Biochemist: The target is a bacterial ferredoxin: MRITDFLVMDGEGDQIPADPHGNHVAFNCFECGYPVVAGSLEKERGSDEDCPAACRGCGAEYFVDLRLGSKKMYIHLL

The starting minibinder is: MREEVERAVRGVVERMGEEARELFLSFFEVVVDDYEPYGLSLEDRRSLVDDMESFIRFYAQQPGYTLSEEDRRLMLRGVEVMLDAIMEYQRRHQ

Predicted structure:
């Protein structure tokens, strides 16, 4: 399933700068500003709490919580 | 597979500026981990190239990011080298 037209929010529900494209989303680490790329498909890095995407700059971990009905995603810092 | 693909992209990655390298390597890690157990179709390859093109455009517009024309070219070349290496590996292990 493609996420390209989804709105991207942080864990507080505020829209953030991000680029969802295909099955991936690129955004800036909330802690250090480094680019982070996360996947949205099952078992991709970032797809759920048990399979996080880690920032290469500081090690902060994220997952993407997809809301398919409203075409929104929430990027959660773990 | 990861080690072989890393070796394939090393020369291109070493030429990237820091911002380009961090974006590319973030994408590299997602792609290599996601396709190791399955297989990369030609359609997947095209989609992943499109994803990187989009991400390059996004970061080129972010304040504080410096992506030279050479960096953008190297990142796209790096994606193609990475994907070709993955497909070659999978072909040898079928």
């Amino acid at each position: 399933m493609r996420i390209t037209d989804f709105l991207v929010m942080d864990g507080e529900g505020d829209q953030i700068p991000a680029d969802p494209h295909g099955n991936h989303v690129a955004f800036n680490c909330f802690e250090c500003g480094y680019p982070v790329v996360a996947g949205s498909l099952e078992k991709e890095r970032g797809s759920d709490e048990d399979c996080p995407a880690a920032c290469r700059g500081c090690g902060a971990e994220y997952f993407v919580d997809l809301r398919l009905g409203s075409k929104k995603m929430y990027i959660h810092l773990l | 597979m990861r080690e072989e693909v890393e070796r394939a992209v090393r020369g291109v990655v070493e030429r990237m500026g820091e911002e380009a390298r961090e974006l590319f390597l973030s994408f590299f890690e997602v792609v290599v981990d996601d396709y190791e157990p399955y297989g990369l179709s030609l359609e997947d390859r095209r989609s992943l190239v499109d994803d990187m093109e989009s991400f390059i455009r996004f970061y080129a517009q972010q304040p504080g990011y410096t992506l030279s024309e050479e960096d953008r070219r190297l990142m796209l070349r790096g994606v193609e080298v990475m994907l070709d290496a993955i497909m070659e590996y999978q072909r040898r292990h079928q």

Structural biologist: All structures and effects on binding here come from computed models of the complex, not from measurements.

Biochemist: What happens with V30Y, in the binder's second helix?

Structural biologist: Predicted affinity is far lower. V30 rests against target V37, on a strand, and with tyrosine there the binder has no reliable placement. The ring is probably too large for that space. The starting sequence remains the working design.

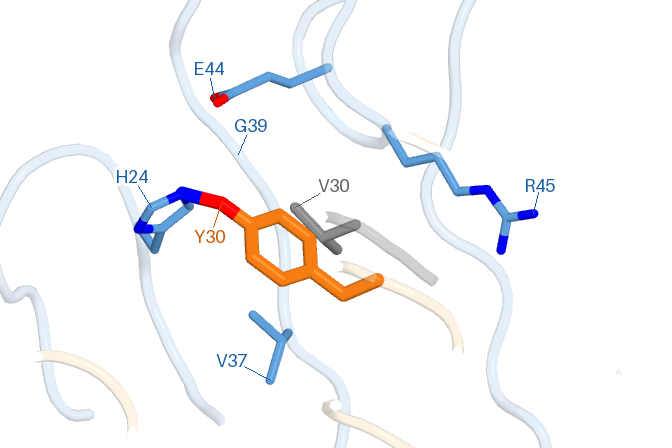
V30Y near target H24, V37 and R45, with the old side chain gray, the new one orange and target residues blue. Throughout, dashed lines are the polar contacts of just the one model drawn; the text counts only contacts that most of the models share.

Biochemist: And S26D in helix 2, together with F58L in helix 3?

Structural biologist: That candidate is a much poorer predicted binder. S26 hydrogen-bonds to the backbone of target P35 and touches V37, while F58 covers target P17, A18 and D19. Aspartate cannot donate that bond, and leucine offers less surface. Either could matter, but the new complex is too uncertain to say.

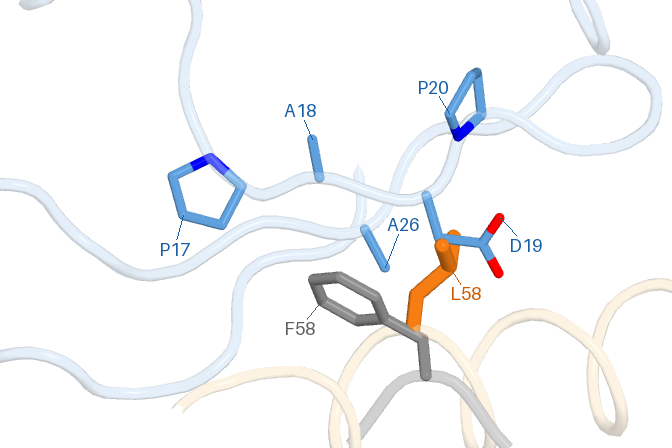
F58L beside target P17, A18 and D19, with the variant laid onto the earlier design's pose.

Biochemist: How about E29D with S54F, again one edit in each of those helices?

Structural biologist: The pair gives far lower predicted affinity. In the working design, E29 forms salt bridges with target R45 and R56, and S54 hydrogen-bonds to target D19 while touching H21. One edit shortens the acid and the other removes the hydroxyl. No dependable arrangement emerges, and their effects cannot be separated.

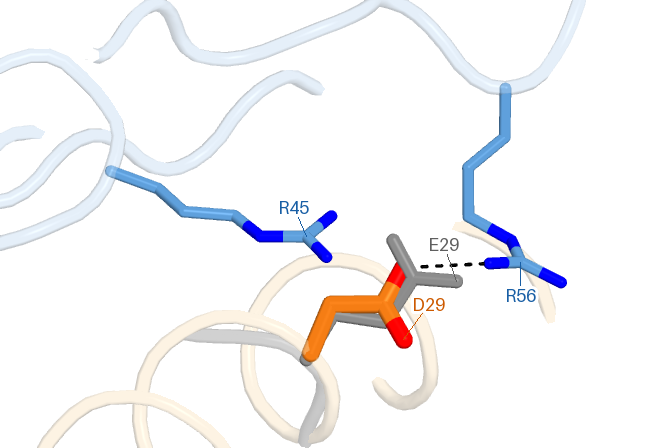
E29D with target R45 and R56.

Biochemist: What does S54T do alone?

Structural biologist: It makes a far poorer predicted binder, with no trustworthy docking. Threonine keeps a hydroxyl, so that group alone is not enough. Its branch close to the backbone may disturb the helix or the approach to target D19 and H21.

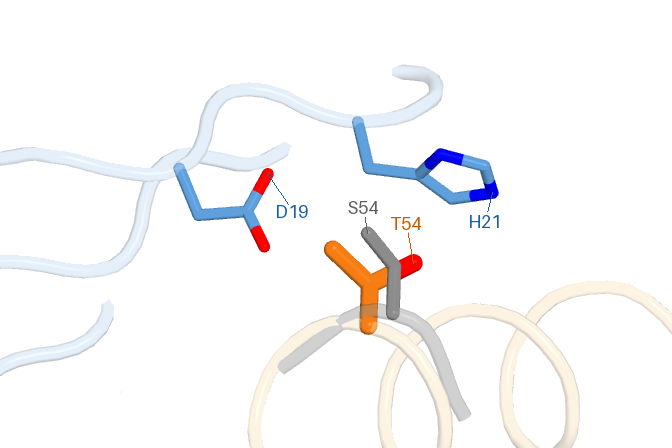
S54T next to target D19 and H21.

Biochemist: What about D33E, in the loop after helix 2?

Structural biologist: Predicted affinity is about the same. D33 lies against target R45 and forms a salt bridge with it. Glutamate loses the packing but keeps the bridge, suggesting that either acid can serve this arginine. The working design keeps D33.

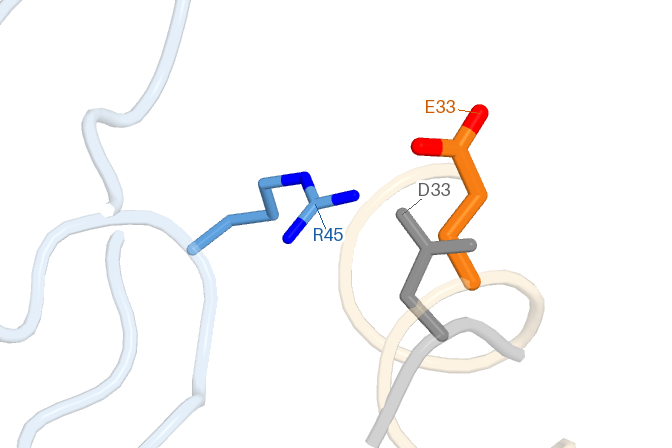
D33E alongside target R45.

Biochemist: Suppose L25I in helix 2 is combined with F55L in helix 3.

Structural biologist: Then predicted affinity is much lower. L25 leans on target R56, and F55 spreads across target D19, H21, H24, V25, A26 and V37. Leucine may be unable to cover those strands as a flat ring does, but the candidate cannot be placed reliably, and L25I could contribute too.

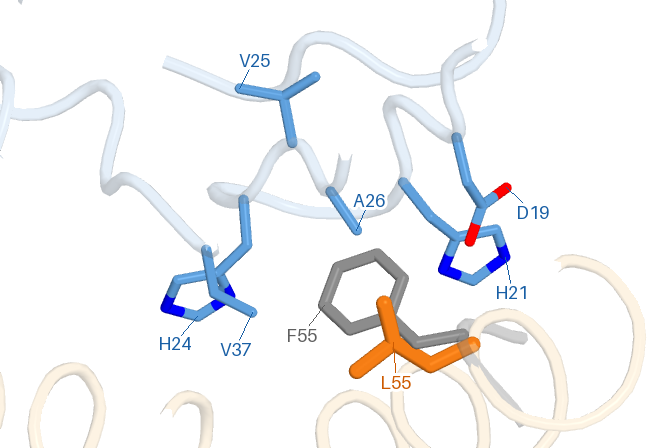
F55L among target D19, H21, H24, V25, A26 and V37.

Biochemist: How does F58I fare?

Structural biologist: It is a much poorer predicted binder, and its position on the target is unresolved. Isoleucine is still hydrophobic, so I infer that the stretch from target P17 to D19 needs the reach or flat face of phenylalanine.

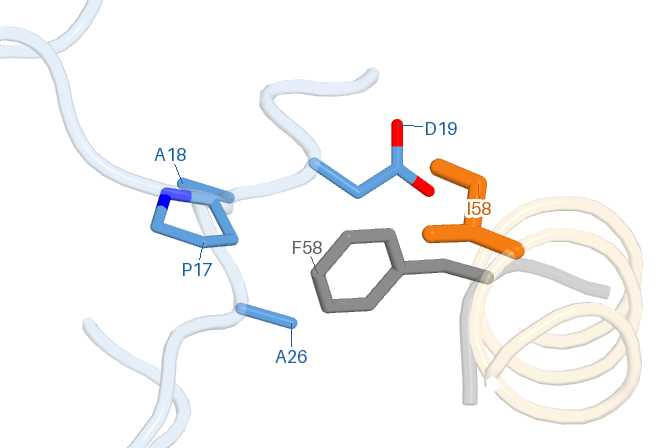
F58I superimposed on the earlier design's pose, near target P17, A18, D19 and A26.

Biochemist: And E29D paired with F55I?

Structural biologist: Predicted affinity is far lower, without a credible model of the complex. The acid facing target R45 and R56 shortens, and the ring lying across the strands disappears. Both candidates lacking F55 fare badly, which hints that the ring matters, although neither isolates it.

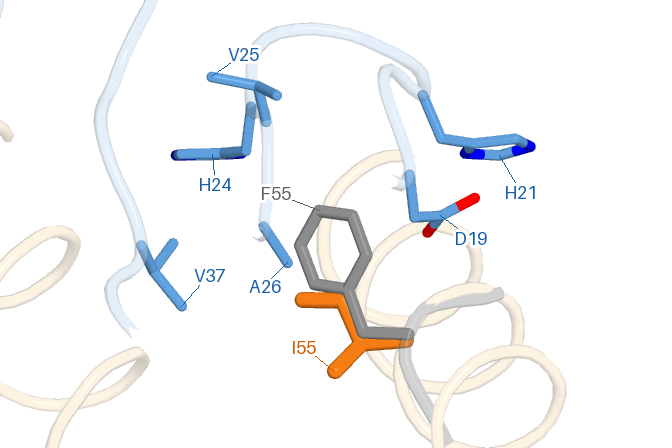
F55I with target H21, H24, A26 and V37.

Biochemist: Back in the binder's loop, what does D34E do?

Structural biologist: It gives higher predicted affinity. D34 sits against target E44, putting two negative charges together. The longer glutamate instead hydrogen-bonds to target H24 and touches both H24 and G46, while binder F27 also gains contact with that histidine. Reduced repulsion and the new contacts may both help. This candidate becomes the working design.

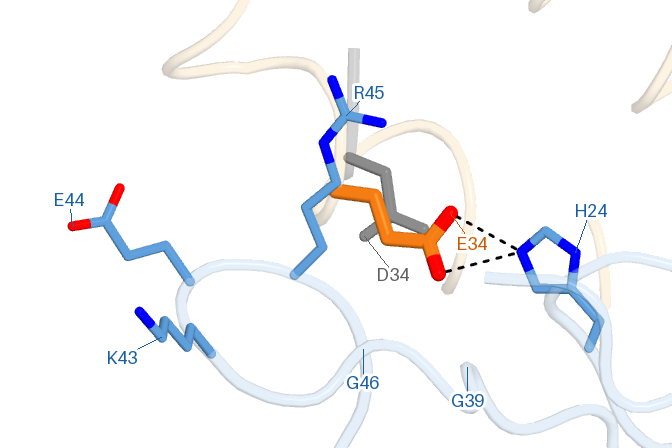
D34E near target H24, E44 and G46.

Biochemist: From there, what about E34M?

Structural biologist: The result is a far poorer predicted binder. Methionine touches target G39 but gives up H24 and G46. Elsewhere, binder F27 loses target V37, binder F55 loses target H21, and binder D51 trades its hydrogen bond to H21 for simple contact. A long nonpolar side chain here seems to unsettle the wider interface, so E34 stays.

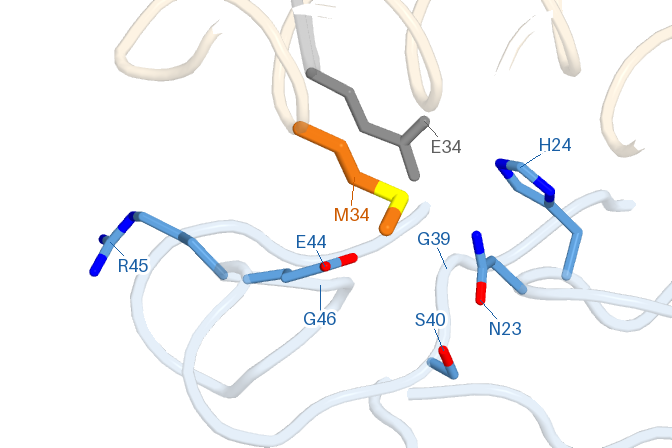
E34M with target H24, G39 and G46.

Biochemist: What comes of D51T, in helix 3?

Structural biologist: This one is a better predicted binder. D51 hydrogen-bonds to target H21, H24 and the backbone of G22, whereas threonine simply rests on H21. However, binder S54 gains a hydrogen bond to target H21, and binder Y59 gains one to target N28, although binder F55 loses its H21 contact. Removing a charge that is costly to shield from water may outweigh the lost bonds. T51 joins E34 in the working design.

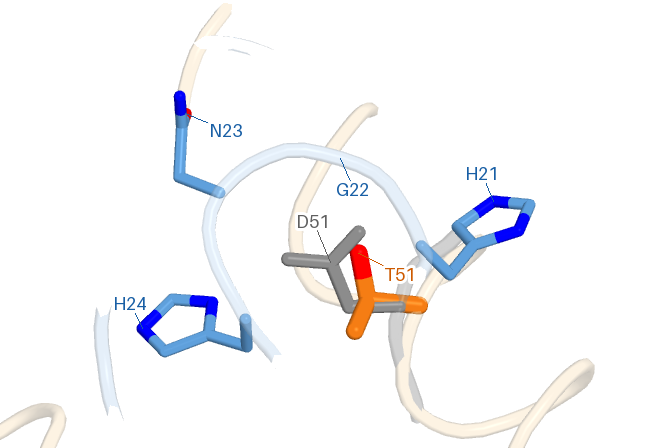
D51T beside target H21, G22, N23 and H24.

Biochemist: How does V30I compare with that?

Structural biologist: Predicted affinity is essentially unchanged. Isoleucine keeps the contact with target V37 and also reaches H24. The site apparently accepts one more carbon, though not a tyrosine ring, and the extra contact brings no clear benefit. V30 is retained.

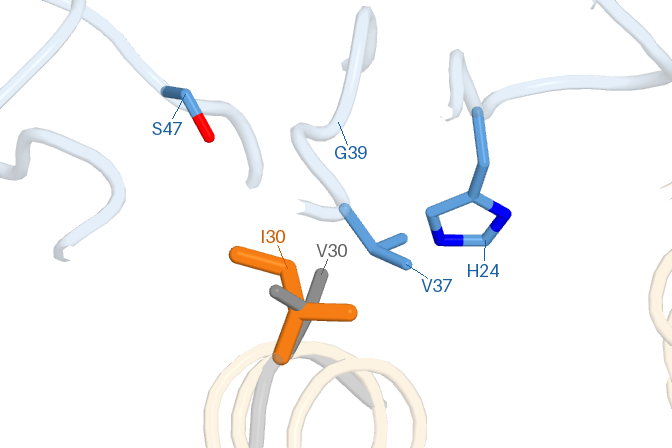
V30I near target H24 and V37.

Biochemist: And F58V?

Structural biologist: Predicted affinity is much lower, and no convincing bound arrangement appears. Valine presumably covers too little of target P17, A18 and D19. With isoleucine also failing as a single edit, the case for keeping the ring is stronger.

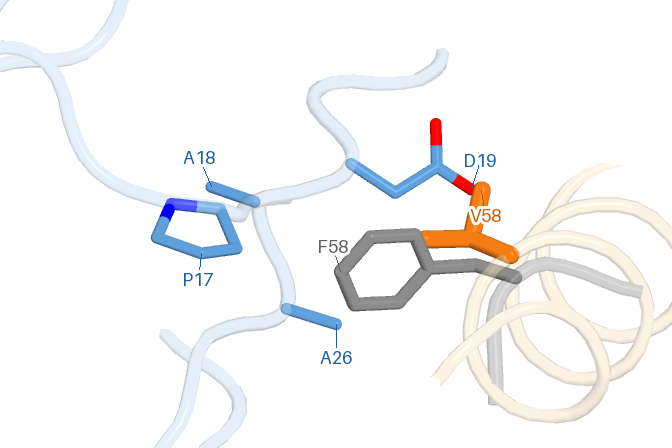
F58V overlaid on the earlier design's pose, with target P17, A18, D19 and A26.

Biochemist: What about L23N in helix 2 with Y38R in the loop?

Structural biologist: Together they make a far poorer predicted binder. Asparagine still touches target P35, but a polar amide probably suits that proline less well than leucine does. Binder Y38 only grazes target K43, E44 and R45, and arginine just brushes target L41. Binder R2, E29 and V30 pick up interactions with target R45, respectively repulsion, a salt bridge and packing, while binder Y59 loses its bond to target N28. Neither edit can be blamed alone, and neither is kept.

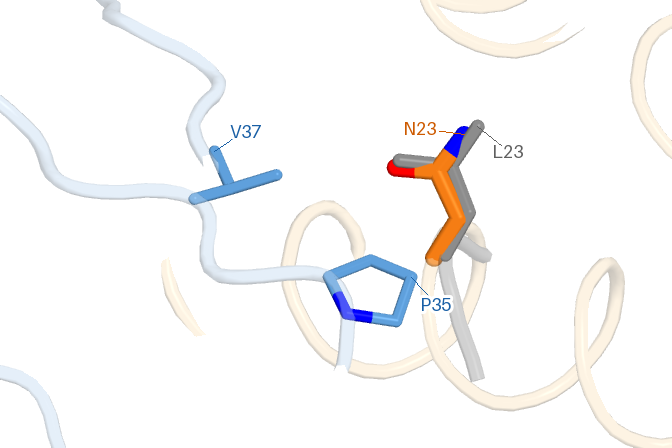
L23N beside target P35 and V37.

Biochemist: What does S54Y do?

Structural biologist: It lowers predicted affinity. Tyrosine still lies against target H21 but loses serine's hydrogen bonds to D19 and H21. Binder D50 now bonds to that histidine, and binder Q62 replaces Y59 as the partner of target N28. The penalty is milder than for threonine in the earlier background, so size alone is an unlikely explanation. Precise placement of serine's hydroxyl may be what counts, and S54 stays.

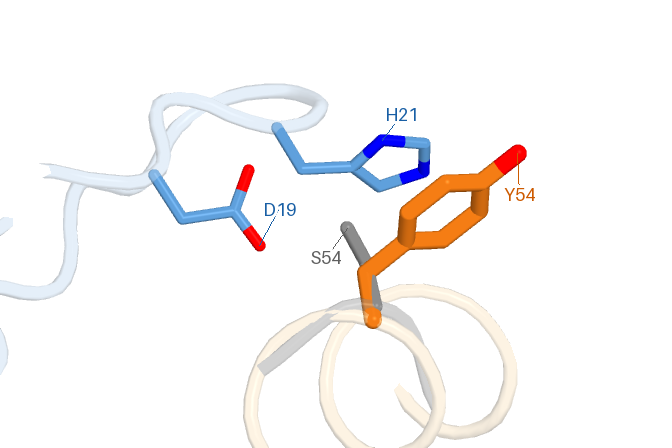
S54Y with target D19 and H21.

Biochemist: How about E34Q?

Structural biologist: It is a comparable predicted binder. Glutamine keeps the hydrogen bond to target H24, and its packing shifts from there to L41. Binder E29 gains contact with target R56, while binder E22 loses its salt bridge to it. A negative charge therefore seems unnecessary at position 34. The working design is unchanged.

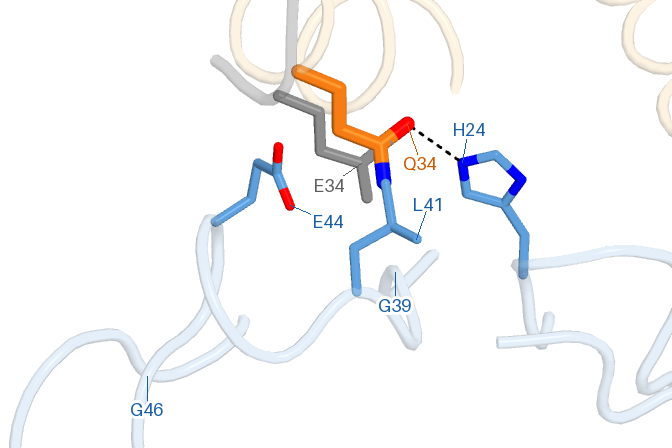
E34Q near target H24 and L41.

Biochemist: And E18L, early in helix 2?

Structural biologist: Predicted affinity holds about level. E18 hydrogen-bonds to target Y34, and leucine makes no lasting contact with the target, so that bond appears to contribute little. The edit is not carried forward.

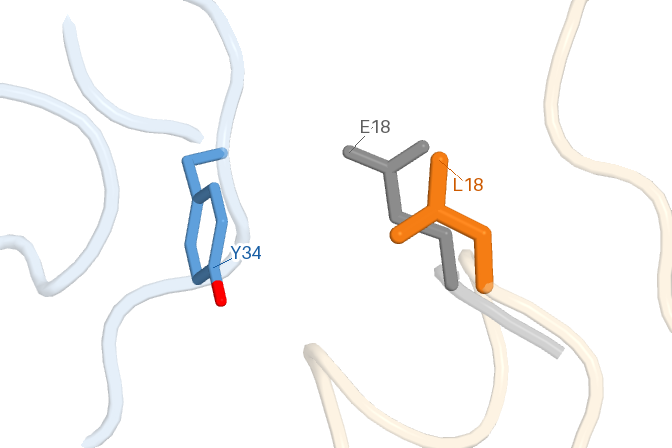
E18L alongside target Y34.

Biochemist: What happens when E29D is combined with E34P?

Structural biologist: Predicted affinity is higher, and both edits enter the working design. E29 by now only skims target R56, whereas D29 lies against it and forms a salt bridge. Proline gives up the bond to target H24 and makes only faint contact with K43. Binder D33 gains a backbone hydrogen bond to target R45. On the other hand, binder E22 loses its bridge to target R56, and binder R2 comes close to both target arginines.

Proline may hold the loop in a useful shape, which would explain why it can do without the H24 bond when methionine cannot. But neither edit is isolated here, and E29D also appears in two much poorer predicted binders, so the credit belongs to the pair.

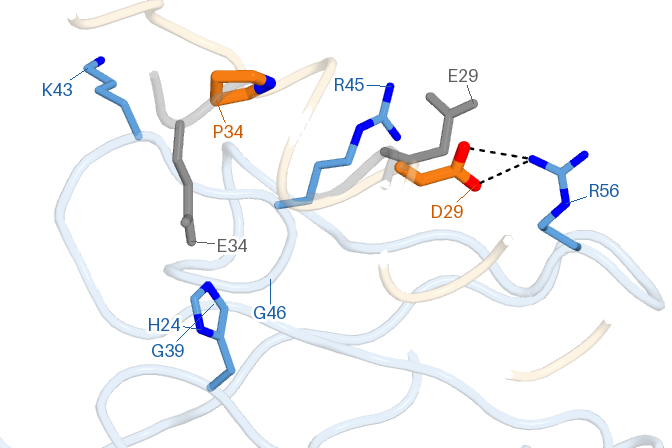
E34P and E29D with target H24, K43, R45 and R56.

Biochemist: Which candidate is best overall?

Structural biologist: That one, a far better predicted binder than the start, with a confidently modelled interface. It differs from the start by E29D, D34P and D51T, and its sequence is: MREEVERAVRGVVERMGEEARELFLSFFDVVVDPYEPYGLSLEDRRSLVDTMESFIRFYAQQPGYTLSEEDRRLMLRGVEVMLDAIMEYQRRHQ

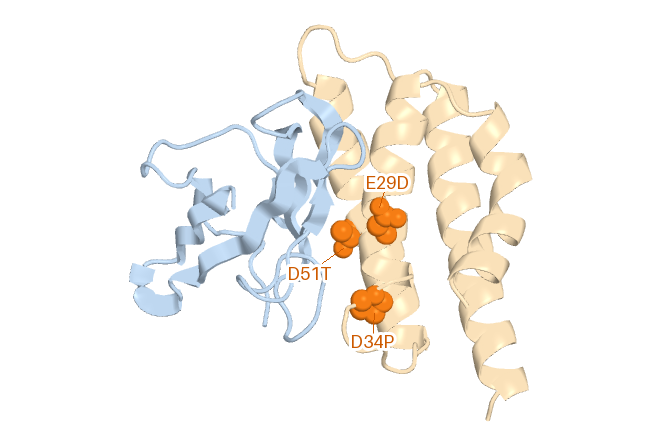
The whole final complex, with the target pale blue, the binder pale orange and side chains that differ from the start as orange spheres.

Biochemist: So what does this target want from a binder?

Structural biologist: The predictions favor aromatic rings on helix 3: F58 over target P17 to D19 and, on less direct evidence, F55 across the strands. Nearby they favor serine at 54, bonding to target D19 and H21, and threonine over aspartate at 51. In the final model, binder Y59 adds hydrogen bonds to target N28 and the backbone of target F27.

Along helix 2, they favor valine or isoleucine at 30 against target V37. Binder L23 and S26 meet target P35 and look worth keeping, though both change only in paired edits. Acids at binder positions 29 and 33 complement target R56 and R45. At binder position 34, glutamate or glutamine serves, and proline together with D29 does best. In that model, neighbouring binder Y35 settles against target K43, R45, C51 and P52.

The predictions argue against replacing either helix 3 phenylalanine with an aliphatic side chain, and against tyrosine at 30, threonine or aromatics at 54, and methionine or aspartate at 34.